# Reading a nanobody's grip on a bacterial cold shock domain

Target, a cold shock domain-containing protein from Bacteria: MDKTAARGIVPGPSSGVIRSYTPQRPPFGGYITDDTSGKDLYVHKSAVVDAGVAGLEAGQRVTYSIVEDGFGGFKASGLAVGE
Starting binder, a nanobody of 120 residues: EVQLVESGGGLVQAGGSLRLSCAASGFTVSRHPMYWYRQAPGKEREWVAAIESGDDIYYADSVKGRFTISRDNSKNTVYLQMNSLKPEDTAVYYCNVLRADDDGRYKHYWGQGTQVTVSS

Structure prediction before any mutation:
């Protein structure tokens, strides 16, 4: 945990725990505490809808791929609940 | 360096209007989600309006139909047009951007705020 928290977020398959999800108000999505990096990973509600997931709640485990966006950030893609 | 400077606040009578401006530097307003929040004395900061990077616009229920968010990309500025103001709208209004930091993590960046006071 602490060793991985010192590392940056890197693209590729990952898993984590939902910290928060607020699709009706900012940030119109939520944050995942990523298992490998220990850092927060932003997820927009559109990525949740695109994955066919009805919604997210704090404490749920998720799997995903970390991808770079065109704005210098990282986001979750291909979300699935479980594991 | 990200910088947000709000302006346009003041004292206005109930039923009046004000337009707030948020001048941005260090990033392009058209490419990032931009938000307005407000904080009344003794209350938690609350969200008011949003314009997302794809130009989807959202409002808190308490301001729908009265407030309008917009942006002017040529001036790198976001606006909040506030009509039919009520004493309950009295607050410090903050501009906010959701943007990735150097580590790729999305964070909220805030301005210093501008005071709006609506007299009865």
């Amino acid at each position: 945990m602490d060793k991985t928290a010192a590392r940056g977020i890197v693209p590729g398959p990952s898993s984590g725990v939902i910290r928060s999800y607020t699709p009706q108000r900012p940030p119109f999505g939520g944050y995942i505490t990523d298992d490998t990096s220990g850092k927060d990973l932003y997820v927009h509600k559109s990525a949740v809808v695109d994955a066919g997931v009805a919604g997210l709640e704090a404490g749920q485990r998720v799997t995903y791929s970390i991808v770079e966006d065109g704005f210098g950030g990282f986001k979750a893609s291909g979300l699935a609940v479980g594991e | 360096e990200v910088q947000l400077v709000e302006s346009g606040g003041g004292l206005v009578q109930a039923g009046g209007s004000l337009r707030l401006s948020c001048a941005a530097s260090g990033f392009t307003v058209s490419r990032h989600p931009m938000y307005w929040y407000r904080q009344a004395p003794g209350k938690e900061r609350e969200w008011v309006a949003a314009i997302e990077s794809g130009d989807d616009i959202y409002y808190a229920d308490s301001v729908k139909g009265r407030f309008t968010i917009s942006r002017d990309n040529s001036k790198n500025t976001v606006y909040l047009q506030m009509n039919s103001l009520k004493p309950e709208d009295t607050a410090v209004y903050y501009c906010n951007v959701l943007r990735a930091d150097d580590d790729g993590r999305y964070k909220h960046y805030w301005g210093q705020g501008t005071q709006v006071t609506v007299s009865s």

The target sequence may be one domain of a longer protein. Cold shock domains are small β-barrel folds best known for binding nucleic acids.

The site has a greasy loop, P26, P27 and F28, with R25 beside it. Nearby strands supply Y31, K39, D40, Y42, H44, D69, G72, G73 and F74, while F71 sits in a loop and K45 in a helix.

In the starting model, the binder's Y35 (CDR1), Y37 and W47 (framework) and A50, E52 and Y58 (CDR2) gather around P26 and F28. E52 also hydrogen-bonds to the target's H44, and Y58 to its K45. R31 (CDR1) rests against F71. In CDR3, L98 meets Y42, G104 pairs backbone to backbone with F74, R105 lies along K39, and Y106 reaches Y31, Y42, D69 and G73.

Every structure here is a model, and every gain, loss or lack of change is a computed estimate, not a measurement.

Each mutant below is compared with the best design so far, which changes only when a mutant is carried forward.

## 1. Y35→H

Q: Y35, in CDR1, packs against the target's P26 and F28. What happens when histidine takes its place?

A: The mutant is predicted to bind much more weakly, so the starting design stays in place. The model no longer settles on a dependable placement, leaving no new contacts to compare. A likely factor is that histidine is smaller and more polar than tyrosine, a poorer match for a proline and a phenylalanine.

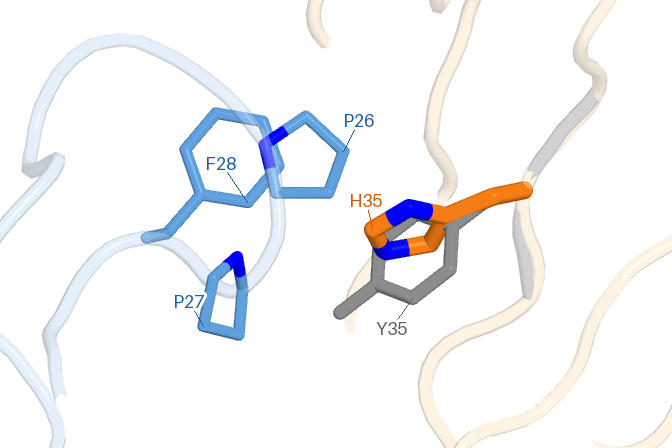
Y35→H near the target's P26, P27 and F28 (blue), with the old side chain in gray and the new one in orange, laid onto the earlier design's pose. Only one of the repeated predictions is pictured each time, with dashes for its possible hydrogen bonds; some don't hold up in repeat predictions, and the text doesn't count them.

## 2. D55→G

Q: D55 sits in CDR2 without a steady contact to the target. Does trimming it to glycine matter?

A: Predicted affinity is about the same, and the substitution is not carried forward. Neither the aspartate nor the glycine makes a steady contact, which fits the flat result: a charge is removed, but not one the target appears to use.

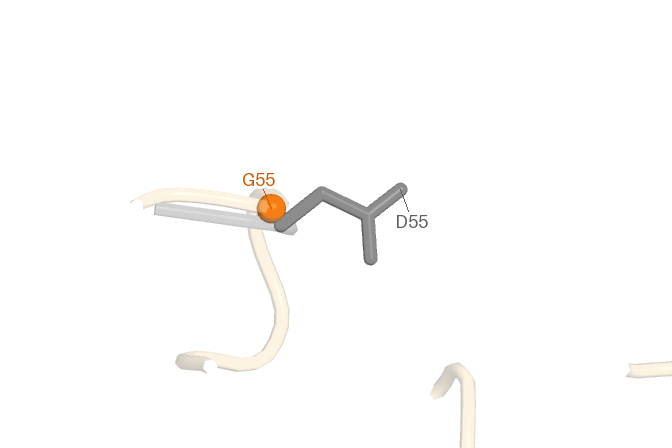
D55→G in CDR2, with no target residue close enough to be drawn.

## 3. Y58→W

Q: Y58, in CDR2, packs on the target's F28 and hydrogen-bonds to K45. Can the larger tryptophan do the same job?

A: This mutant is expected to have reduced affinity, so the best design so far is unchanged. W58 still packs on F28, but the bond to K45 is gone. Elsewhere the binder's D103 gains a salt bridge with K39, which evidently does not make up the difference in the prediction. Losing tyrosine's hydroxyl may contribute.

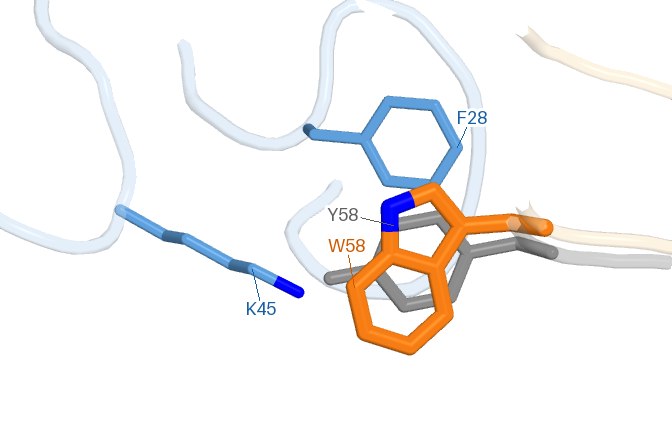
Y58→W beside the target's F28 and K45.

## 4. Y35→D

Q: Back at Y35, against P26 and F28, what does a negatively charged aspartate do?

A: It is predicted to weaken binding greatly, and the substitution is dropped. Again the model finds no placement it can stand behind. Aspartate is small and charged, and it offers no aromatic surface to a greasy patch, which probably counts against it.

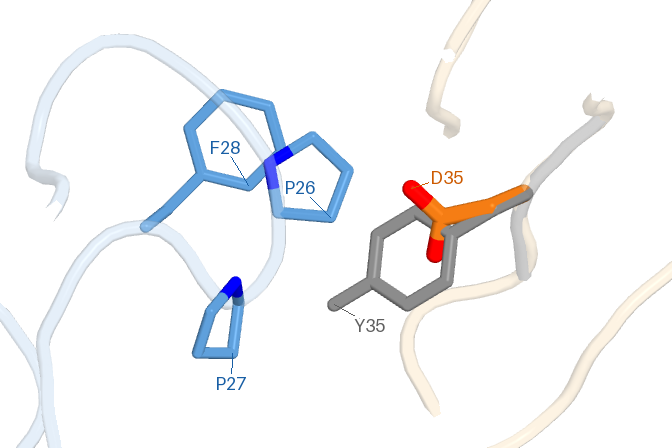
Y35→D near the target's P26, P27 and F28, laid onto the earlier design's pose.

## 5. A50→W

Q: A50 is a small CDR2 residue resting against the target's F28. Would a big aromatic side chain there suit F28 better?

A: The model says no: A50→W is expected to reduce affinity sharply, and the starting design remains the best so far. The binding pose becomes unreliable. Tryptophan is far bulkier than alanine, so crowding in an already filled area is a plausible reason, though without a trustworthy pose it cannot be checked.

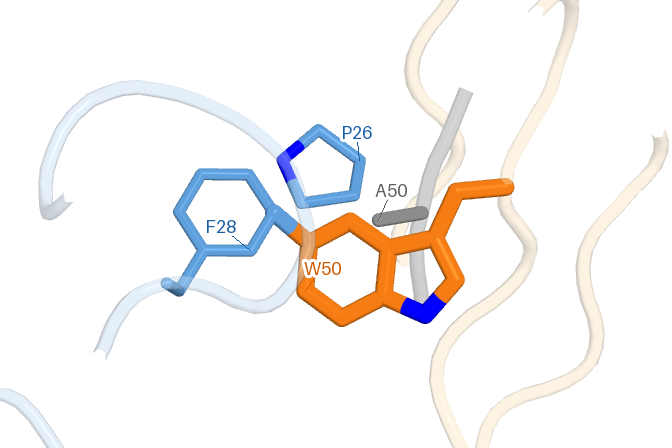
A50→W near the target's P26 and F28.

## 6. S30→R

Q: S30, in CDR1, has no steady contact with the target. What does a long, positively charged arginine add?

A: The mutant is predicted to bind more tightly and becomes the best design so far. The visible change is small: R30 makes only a glancing contact with the target's F71. That is thin support for the gain, so the contacts leave its cause largely open.

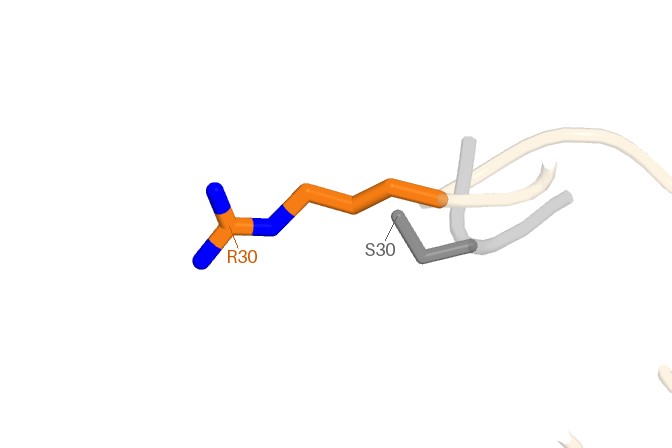
S30→R in CDR1, with no target residue close enough to be drawn.

## 7. Y106→T

Q: With R30 in place, Y106 in CDR3 packs on the target's Y42, D69, G73 and K75. Its side chain hydrogen-bonds to D69, and its backbone to Y31. What if it becomes threonine?

A: Binding is predicted to be weaker, and Y106 is kept. T106 retains only the packing on Y42. The binder's P33 and S53 now touch F71 while R31 lets go of it, and D103 gains a backbone pairing with I9. These new contacts do not offset the loss in the prediction, perhaps because threonine is too small to replace tyrosine's broad surface.

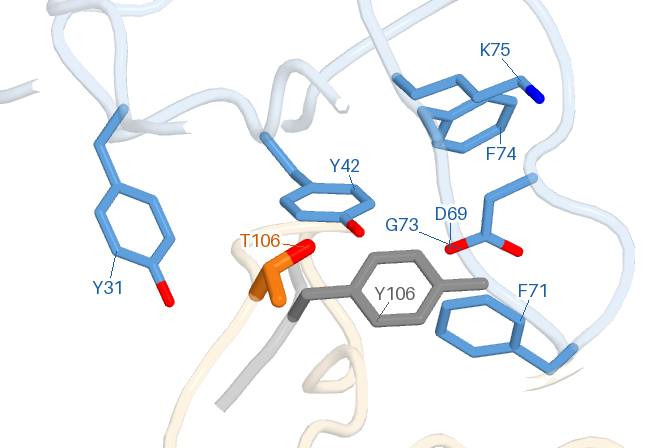
Y106→T among the target's Y31, Y42, D69, F71, G73, F74 and K75.

## 8. Y106→F

Q: Phenylalanine keeps the aromatic ring of Y106 and removes only the hydroxyl. Is the ring enough?

A: Apparently not: the mutant is expected to lose a great deal of affinity, and it is not carried forward. The whole pose shifts. F106 packs on the target's Y31, D40 and Y42, and its backbone bonds to D40 instead of Y31. G104 also switches its backbone pairing from F74 to D40, L98 moves from Y42 to Y31, and Y58 loses K45. Without its hydroxyl, the side chain cannot hydrogen-bond to D69, which may help explain why the original placement is not held.

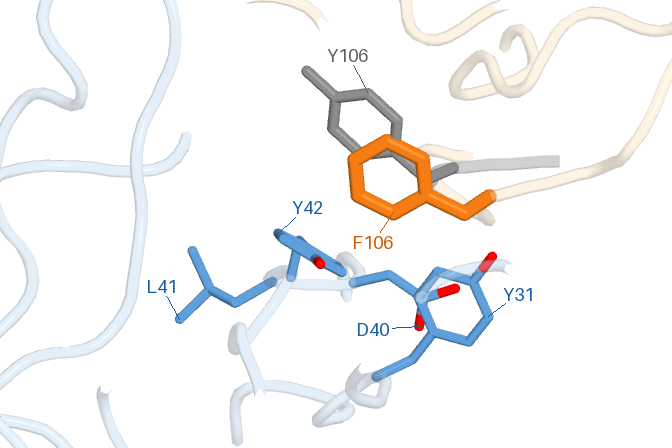
Y106→F near the target's Y31, D40, L41 and Y42, with the old binder laid onto the new pose.

## 9. Y35→V

Q: Y35 still packs on P26 and F28 in the best design so far. Will valine, greasy but compact, serve?

A: It is predicted to bind more weakly, so Y35 stays. V35 keeps P26 but loses F28. Three other binder contacts fade as well: R31 with F71, Y37 with P26 and R105 with K39. Valine is greasy, but it is smaller than tyrosine and has no ring, a likely handicap here.

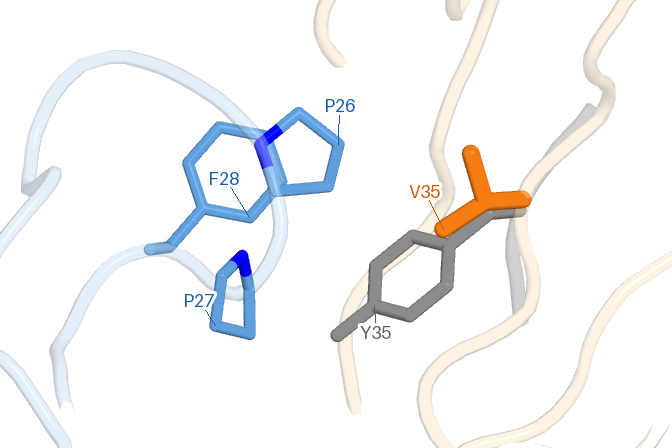
Y35→V near the target's P26, P27 and F28.

## 10. H108→F

Q: H108, late in CDR3, only grazes the target's P26, P27 and Y31. What does phenylalanine do there?

A: The substitution is expected to enhance affinity, and the mutant becomes the best design so far, now carrying R30 and F108. F108 packs properly on P26 and P27. A greasy aromatic ring is a natural partner for prolines, more so than the polar histidine, and that probably helps.

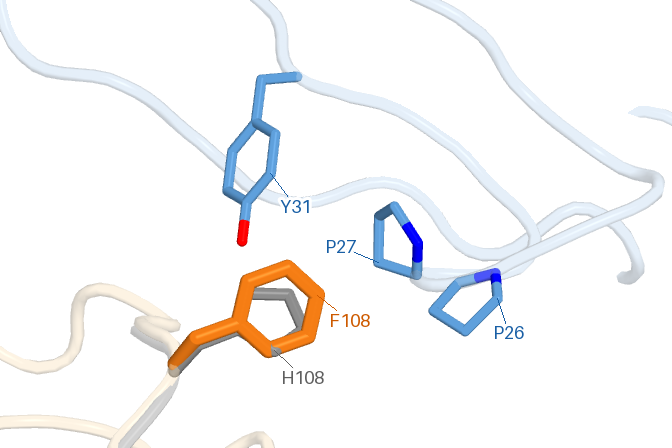
H108→F near the target's P26, P27 and Y31.

## 11. Y35→H

Q: Histidine at position 35 was tried on the starting design. How does it fare now that R30 and F108 are present?

A: This time predicted affinity is about the same, so Y35 is retained. The pose now holds, with H35 packing on P26 but not F28, and Y58 loses its hydrogen bond to K45. The background evidently matters, but two substitutions separate the two tests, so neither can be credited with the difference.

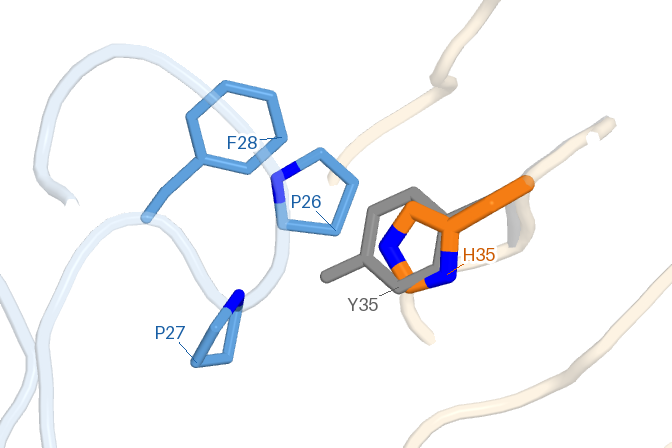
Y35→H near the target's P26, P27 and F28, in the design carrying R30 and F108.

## 12. Y106→L

Q: Y106 now packs on the target's Y42, D69 and G73, with its bonds to D69 and Y31 intact. Can leucine stand in?

A: Predicted binding is much weaker, and the substitution is rejected. L106 keeps the backbone bond to Y31 and the packing on Y42 and D69, but loses G73 and the side-chain hydrogen bond to D69. Leucine is greasy and cannot form that bond, a reasonable partial explanation.

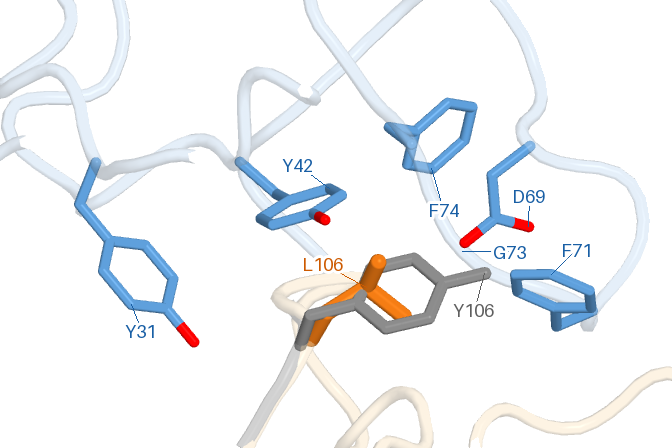
Y106→L among the target's Y31, Y42, D69, F71, G73 and F74.

## 13. A100→T

Q: A100, in CDR3, lightly touches the target's F71, G72 and G73. Does the slightly larger, polar threonine improve the fit?

A: It is expected to reduce affinity strongly, so A100 remains. Yet T100 packs more firmly on G73 than alanine did. The contacts do not explain the result; crowding from the added bulk is possible but unproven.

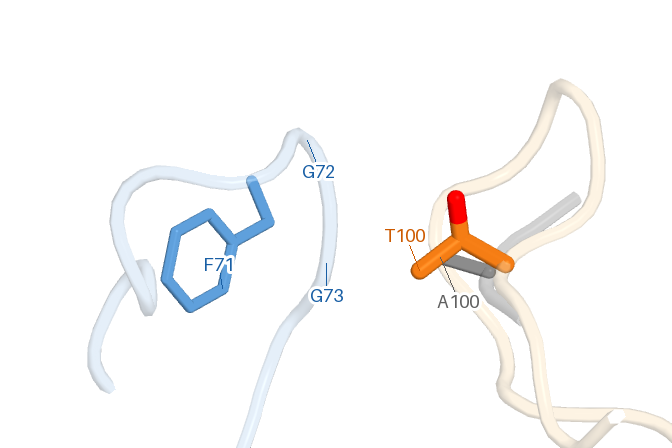
A100→T near the target's F71, G72 and G73.

## 14. Y106→Q

Q: Glutamine is polar and can hydrogen-bond, but has no ring. Is that enough at position 106?

A: The model predicts much weaker binding, and Y106 stays once more. Q106 does keep a hydrogen bond to D69 and the packing on Y42. It loses the packing on D69 and G73, along with the backbone bond to Y31. The D69 bond alone therefore seems insufficient without tyrosine's aromatic bulk.

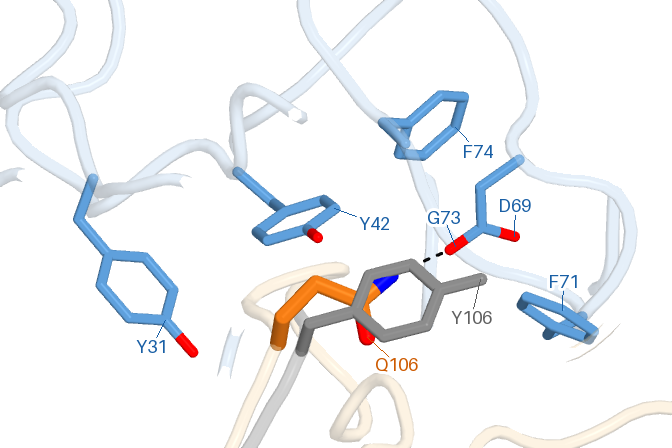
Y106→Q among the target's Y31, Y42, D69, F71, G73 and F74.

## 15. G104→A

Q: G104, in CDR3, pairs backbone to backbone with the target's F74. Is there room for one extra methyl group?

A: The mutant is predicted to bind more weakly, and glycine is kept. A104 preserves the pairing and even adds packing on G73 and F74, so the contacts do not account for the loss. A slight strain from the added methyl is one possibility.

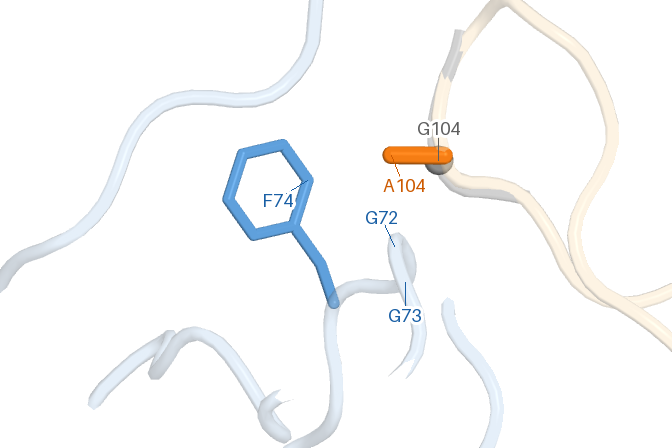
G104→A near the target's G72, G73 and F74.

## 16. Y35→L

Q: Leucine is larger than valine and just as greasy. Can it replace Y35 against P26 and F28?

A: No; affinity is expected to drop heavily, and the best design so far stands. L35 packs on P26 but loses F28, as valine did. Greasiness alone does not seem to be enough, and the missing aromatic ring is a likely part of the reason.

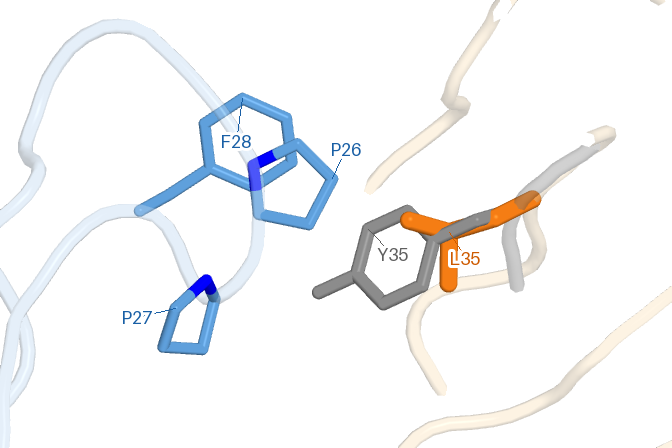
Y35→L near the target's P26, P27 and F28.

## 17. R105→L

Q: R105, in CDR3, packs on the target's I9 and K39, but its positive charge sits close to K39's. What if leucine replaces it?

A: The mutant is predicted to bind more tightly and is carried forward. L105 keeps the packing on both I9 and K39 while the like charges are no longer set against each other. Relief of that repulsion is the simplest inference.

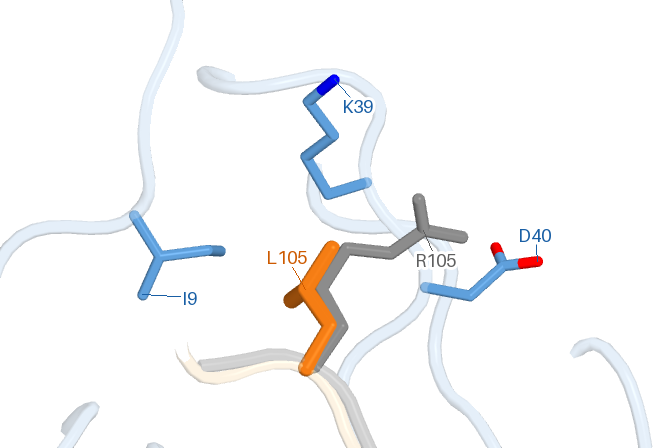
R105→L near the target's I9, K39 and D40.

## The final design

The last mutant is the overall best. It carries S30→R, H108→F and R105→L, and is predicted to bind far more tightly than the starting design, with a confidently modelled interface.

Final binder: EVQLVESGGGLVQAGGSLRLSCAASGFTVRRHPMYWYRQAPGKEREWVAAIESGDDIYYADSVKGRFTISRDNSKNTVYLQMNSLKPEDTAVYYCNVLRADDDGLYKFYWGQGTQVTVSS

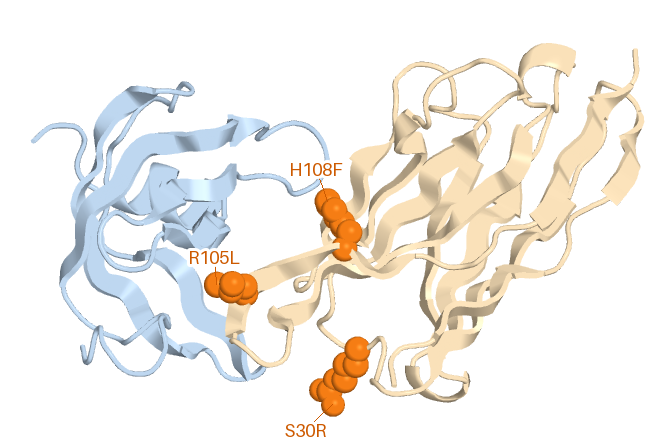
The whole final complex, with the target in pale blue, the binder in pale orange and the side chains that differ from the start as orange spheres.

## What this target wants from a binder

Around P26, P27 and F28, the predictions favor aromatic side chains. Y35 is the safest choice at its position: valine, leucine and aspartate all lose predicted affinity, while histidine is tolerated only in the later background. F108 adds a ring against the two prolines. A50 should stay small, since tryptophan there costs the pose.

Y106 is the most demanding position tested. Threonine, phenylalanine, leucine and glutamine all fall short, which suggests that ring and hydroxyl are needed together, facing Y42, G73 and D69. Nearby, G104 and A100 are best left small, though the contacts do not show why.

Beside K39, the predictions favor a greasy side chain over a positive one, as at L105. Y58 is preferred to tryptophan, but its bond to K45 is not clearly essential: the final model lacks it. R30 helps for reasons that remain unclear, and position 55 appears indifferent to losing its charge.